Designing a minibinder against a bacterial ArsR/SmtB regulator

The target is a bacterial metalloregulator, a transcription factor of the ArsR/SmtB family.

Target sequence: MDDKLLDELSLRAEIFKAMGHPSRLLILDTLAVGPRPVTDLANLVGDNMSTVSRHLSVLRTAGLIDSRRSANQIFYYLKVPCLPRFSACIQAEVKNRRKSRREDGSEPKCTQDCGLGGLSCQEP

Starting binder sequence: SYPQAAIDRVWQILRLARGPASEIERRALRTFERYAERMSPEELRFAREMFEIGLEQFRRARAQ

Backbone model:
Amino acid sequence: MDDKLLDELSLRAEIFKAMGHPSRLLILDTLAVGPRPVTDLANLVGDNMSTVSRHLSVLRTAGLIDSRRSANQIFYYLKVPCLPRFSACIQAEVKNRRKSRREDGSEPKCTQDCGLGGLSCQEP
Amino acid sequence: SYPQAAIDRVWQILRLARGPASEIERRALRTFERYAERMSPEELRFAREMFEIGLEQFRRARAQ
């Protein structure tokens, strides 16, 4: 493997490692909408500021986010413009896997009386 | 907040809209200007800084 290729692949691997945590994925999904103050991110994650700051540091070191001070608040923003599209693609696959599992392994719930008699039937 | 909502809308255009780069930039600018009409000077300084960051990232990503 070429040394330049190895360096590039190693940098990509660090990005995926930085994304490999549910709290950090939540932060990234939130920042995909737009910049957020650090206090909003802490409330969203539901953890103390020290823990949230460590998550933000991991994401910043990987080059995925950065911050700017404005008016007495620190705002974080996403640095990678294509990340929202990538995240949406992965989320769609997660949903497809869940849908396929339902159609494949679901117990019969309403096999005979769908939609009438006061009980909802599962999808058509 | 109002400046945050404005920045969110503009960043959505820059991140998600499809089409020629010049049309996306013009749409983003028009949208920003519409929101800017209702901002205080302090809010406008913040929002403009965030808009410029988003625009620079868009241009870099679309750079030829």

All structures and outcomes described here are computed predictions, and none is an experimental measurement.

1. Carrying Q57->D, the binder is predicted to attach to the target less firmly. In the starting design, Q57 on binder helix 3 hydrogen bonds to the backbone of target L78. The variant has no reliable pose, so we can only infer that aspartate, shorter and lacking the amide donor, cannot keep this bond. The starting design remains the running best.

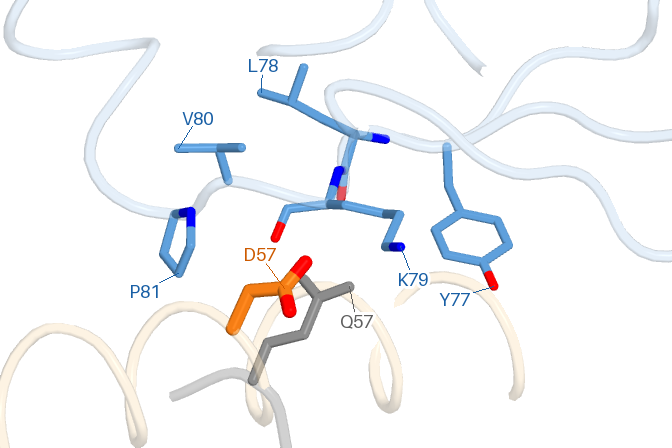
Q57->D, with the variant laid onto the earlier pose, shows the old side chain in gray, the new one in orange and target Y77, L78, K79, V80 and P81 in blue. Each close-up shows one of several predicted models, with close polar atoms joined by dashes; the text follows the consensus of the predictions, so the two can differ.

2. Here's what I53->Y does to this binder: it sharply lowers predicted affinity. Binder I53, on helix 3, rests against target Y77. With tyrosine there, the complex cannot be modelled with confidence, perhaps because the large ring does not fit the space. The change is dropped.

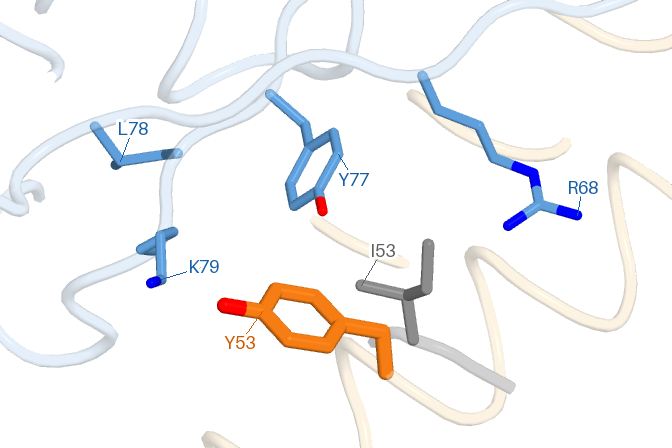
I53->Y is shown with target R68, Y77, L78 and K79.

3. In the presence of M50->Q, predicted binding appears diminished. Binder M50, also on helix 3, lies against target P35 and R68, while the glutamine variant finds no dependable placement. The two side chains are similar in length, which suggests that polarity is the problem. Methionine stays.

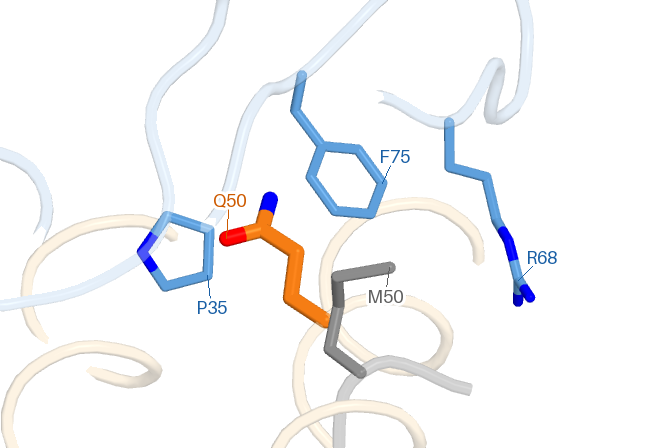
M50->Q is shown with target P35, R68 and F75.

4. Carrying L16->F/Q57->M, the binder is expected to hold the target less firmly. On binder helix 1, L16 has no stable partner, and F16 only grazes target R85. Binder M57 gives up the hydrogen bond to the target L78 backbone and leans on target K79. The pose shifts, bringing binder R15 against target A32. The lost bond is a plausible cost, but the two changes cannot be separated, and neither is kept.

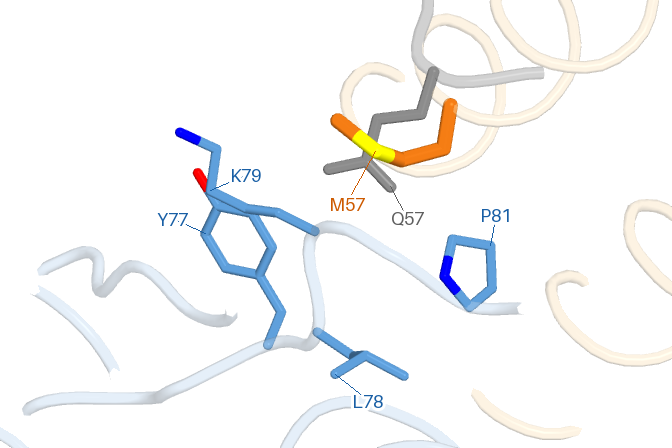
Q57->M is shown with target Y77, L78, K79 and P81.

5. Here's what I7->A/D8->G does: it lowers computed affinity. On binder helix 1, A7 still touches target P35, as I7 does. G8, however, loses the salt bridge from D8 to target R36 and merely brushes target V33 and G34. In the shifted pose, binder Q4 meets target P37 and hydrogen bonds to target D40, apparently too little to compensate. The starting design is still the running best.

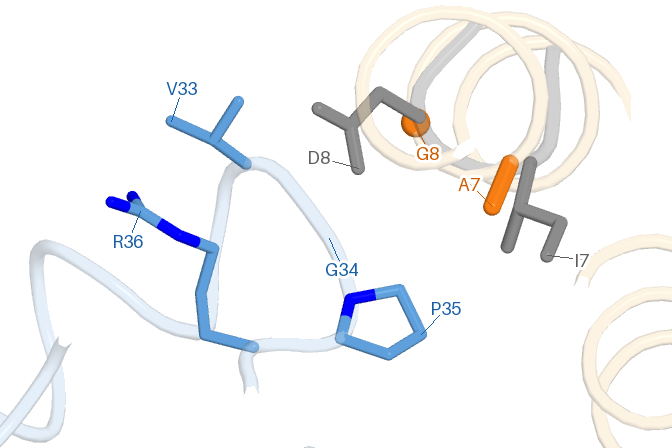
I7->A/D8->G is shown with target V33, G34, P35 and R36.

6. In the presence of I53->D, modelled binding appears greatly diminished. No trustworthy pose emerges to show what replaces the contact between binder I53 and target Y77. Burying a charge is costly, so a carboxylate probably suits this nonpolar contact poorly. Isoleucine stays.

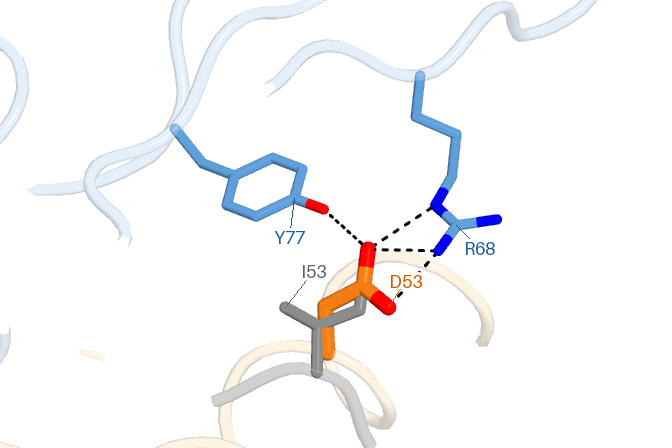
I53->D is shown with target R68 and Y77.

7. Carrying F46->H, the binder is predicted to attach far more firmly. F46, on binder helix 3, packs against the target strand residues S70 and F75. Histidine keeps a ring against F75, reaches target A71 and hydrogen bonds to S70. The pose also shifts, so that binder R15 meets target L78 and binder E49 hydrogen bonds to target S70. A ring with polar nitrogens seems well matched to a patch that offers both an aromatic face and a hydroxyl. This variant becomes the running best.

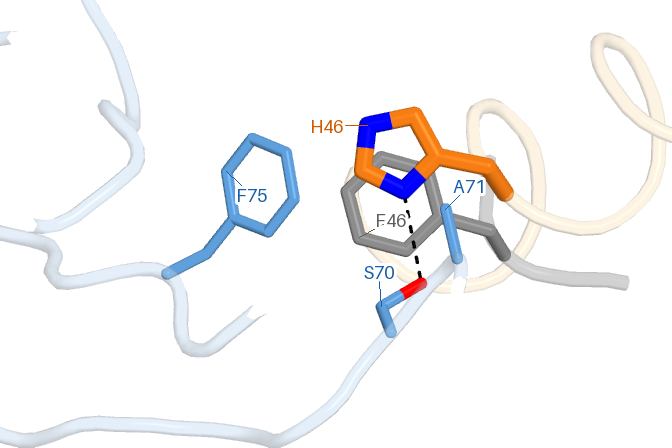
F46->H is shown with target S70, A71 and F75.

8. Here's what D8->G does to the running best: it greatly lowers predicted affinity. Binder D8 lies against target V33 and forms a salt bridge with target R36, whereas glycine retains only a faint contact with V33. This single change shows that the aspartate matters, probably through its charge pairing, although glycine may also loosen helix 1. It is not kept.

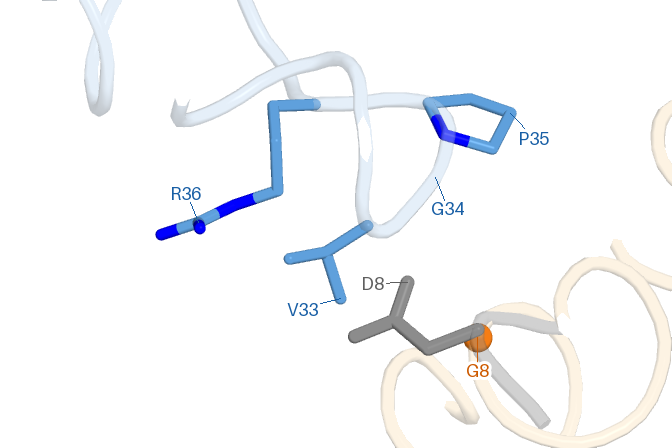
D8->G is shown with target V33, G34, P35 and R36.

9. In the presence of D8->N/E49->I, computed binding appears much diminished. Binder N8 still touches target V33 but has no charge to pair with target R36. On helix 3, I49 trades the hydrogen bond to target S70 for packing against target R68. Binder Q4 leaves target R36 to bond with the target P35 backbone, while binder W11 and R15 gain target G34 and P81, respectively. The missing salt bridge is a likely cause, given variant 8, but position 49 may contribute. Both changes are dropped.

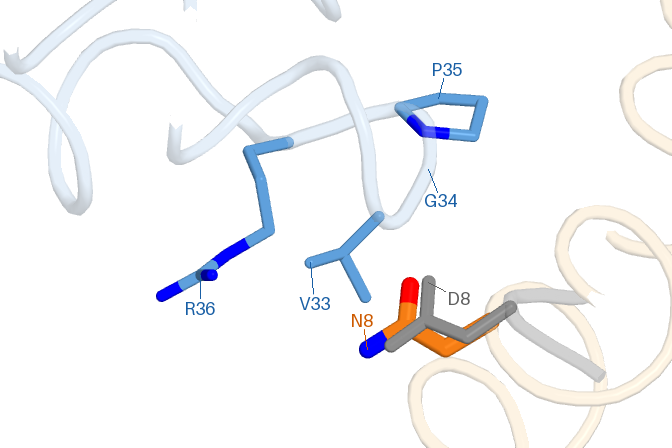
D8->N is shown with target V33, G34, P35 and R36.

10. Carrying I53->V, the binder is expected to attach less firmly. Both side chains touch target R68 and Y77, so the contacts do not explain the result. Valine, one carbon smaller, may fill the space less completely. The running best is unchanged.

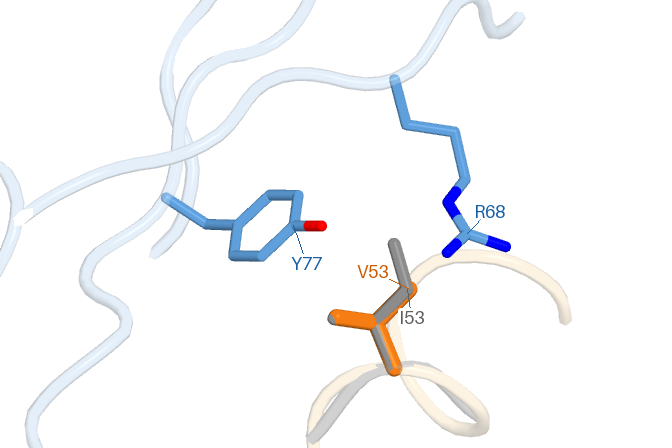
I53->V is shown with target R68 and Y77, the old binder laid onto the new pose.

11. Here's what L16->K/H46->F does: it lowers modelled affinity. Binder L16 skims target R85, while K16 has no lasting contact. Back at binder position 46, phenylalanine packs against target S70 and F75, but the contact with target A71 goes, as do the hydrogen bonds to S70 from binder positions 46 and 49. This agrees with variant 7, though the lysine's share is unknown. The running best keeps L16 and H46.

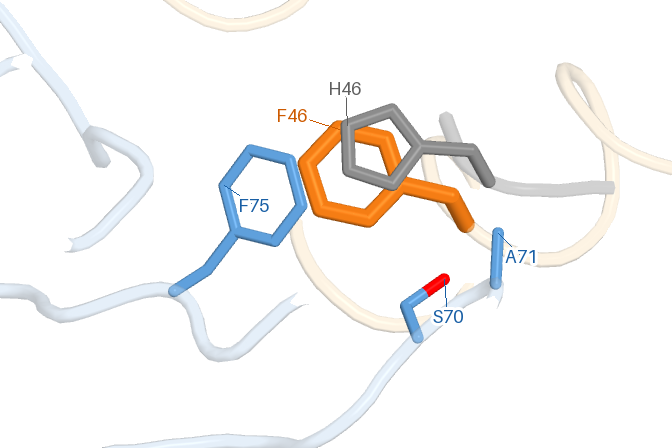
H46->F is shown with target S70, A71 and F75.

12. In the presence of M50->F, predicted binding appears enhanced. Binder M50 touches target P35 and R68, whereas F50 sits among target P35, S70, F75 and Y77. A flat nonpolar ring plausibly suits the proline and the two aromatic side chains, which also fits the poorer result with polar glutamine. This variant, with H46 and F50, becomes the running best.

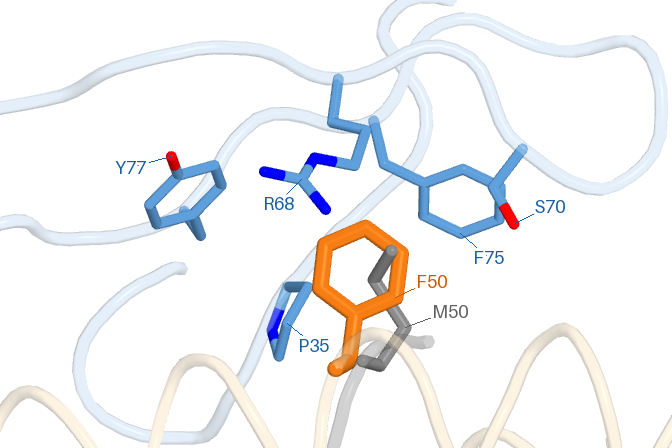
M50->F is shown with target P35, R68, S70, F75 and Y77.

13. Carrying R15->Y, the binder is predicted to attach with about equal firmness. R15, on binder helix 1, packs against target L78 and hydrogen bonds to its backbone, while its own backbone bonds to target R85. Tyrosine instead lies across target L78, P81 and P84, and the backbone of binder L16 takes over the bond to R85. Broader packing seems to balance the lost polar contact. The running best retains R15.

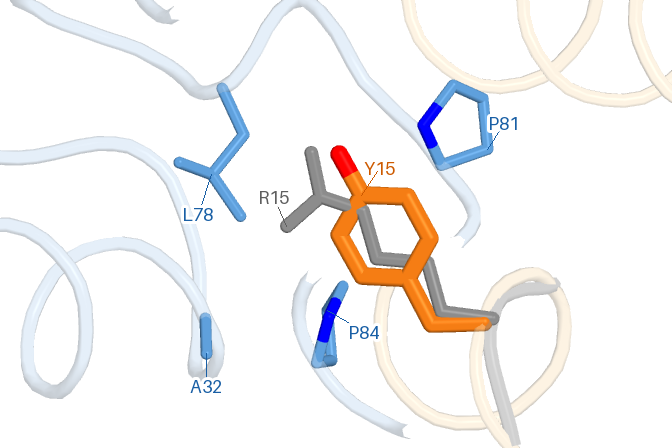
R15->Y is shown with target A32, L78, P81 and P84, the old binder laid onto the new pose.

14. Here's what D8->Y/I53->V does: it steeply lowers computed affinity. Binder Y8 covers target V33, G34 and P35 and hydrogen bonds to target R36 and the P35 backbone, but the salt bridge is gone. Binder Q4 again exchanges target R36 for the P35 backbone, and binder V53 keeps target Y77 but loses target R68. Valine is already unfavorable alone, so tyrosine cannot take all the blame. Added contacts need not make a better design, and both changes are dropped.

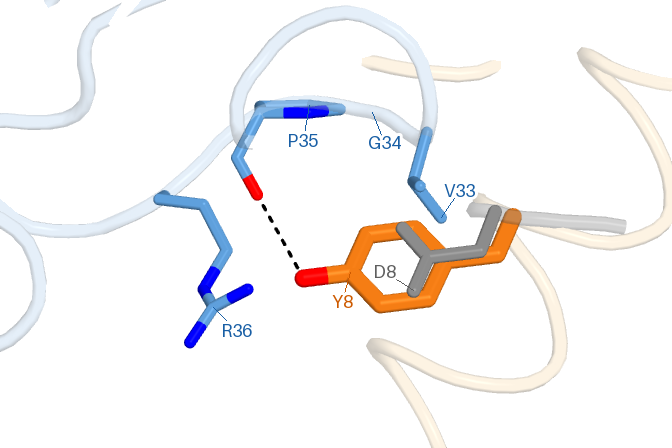
D8->Y is shown with target V33, G34, P35 and R36.

15. In the presence of I7->V/E49->M, modelled binding appears enhanced. Binder V7 preserves the contact with target P35. Binder M49 gives up the hydrogen bond to target S70 and rests on target R68. Meanwhile, binder H46 packs against target S70 in place of A71, and binder I53 loses target R68. Flexible methionine may suit the arginine's hydrocarbon stem, but neither change is tested alone. Both enter the running best.

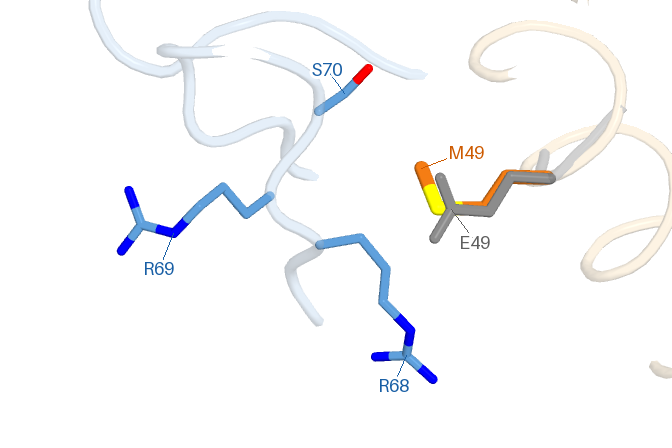
E49->M is shown with target R68, R69 and S70, the old binder laid onto the new pose.

16. Carrying F50->M/Q57->D, the binder is expected to attach far less firmly. Binder M50 keeps target P35 and F75 but loses target R68 and Y77, and binder M49 also leaves R68. Where binder Q57 bonds to the target L78 backbone and packs against target K79, D57 only brushes those residues and target P81. Variants 1 and 12 suggest that both changes contribute, and neither is kept.

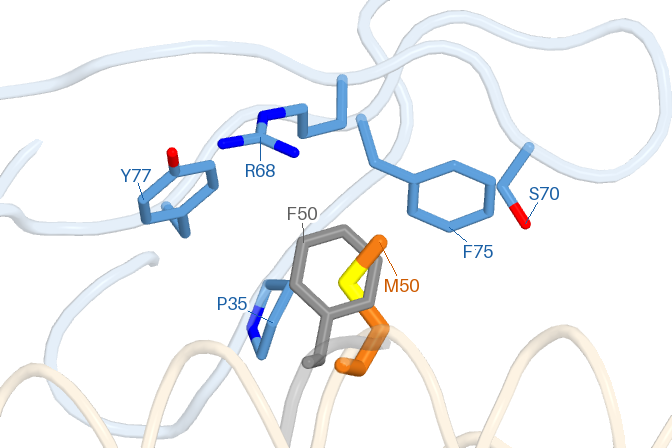
F50->M is shown with target P35, R68, S70, F75 and Y77.

The best design overall is variant 15, which carries I7->V/F46->H/E49->M/M50->F. It is predicted to bind far better than the starting design, and its interface is modelled with confidence.

Final binder sequence: SYPQAAVDRVWQILRLARGPASEIERRALRTFERYAERMSPEELRHARMFFEIGLEQFRRARAQ

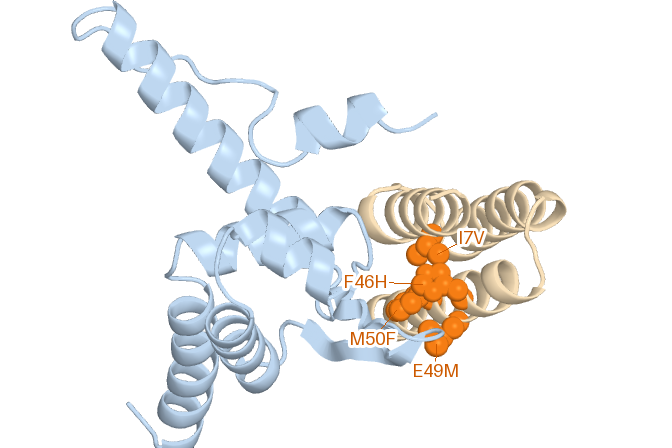
The whole final complex has the target in pale blue, the binder in pale orange and the side chains that differ from the start as orange spheres.

The predictions favor a binder that meets this target with helices 1 and 3. On helix 3, they favor histidine at 46, a hydrogen-bonding ring beside target S70 and F75, and phenylalanine at 50, a nonpolar ring among target P35, R68, F75 and Y77. Isoleucine at 53 suits target Y77, and glutamine at 57 reaches the target L78 backbone. Methionine at 49 against target R68 is favored together with valine at 7 against target P35.

On helix 1, the clearest preference is for aspartate at 8, paired with target R36. Binder W11 lies against target P35 and Y77 but is never varied, and position 15 accepts arginine or tyrosine. The predictions argue against removing the charge at binder position 8, putting glutamine at 50, making 53 smaller, bulkier or acidic, and giving up the hydrogen bond from 57 to the target backbone.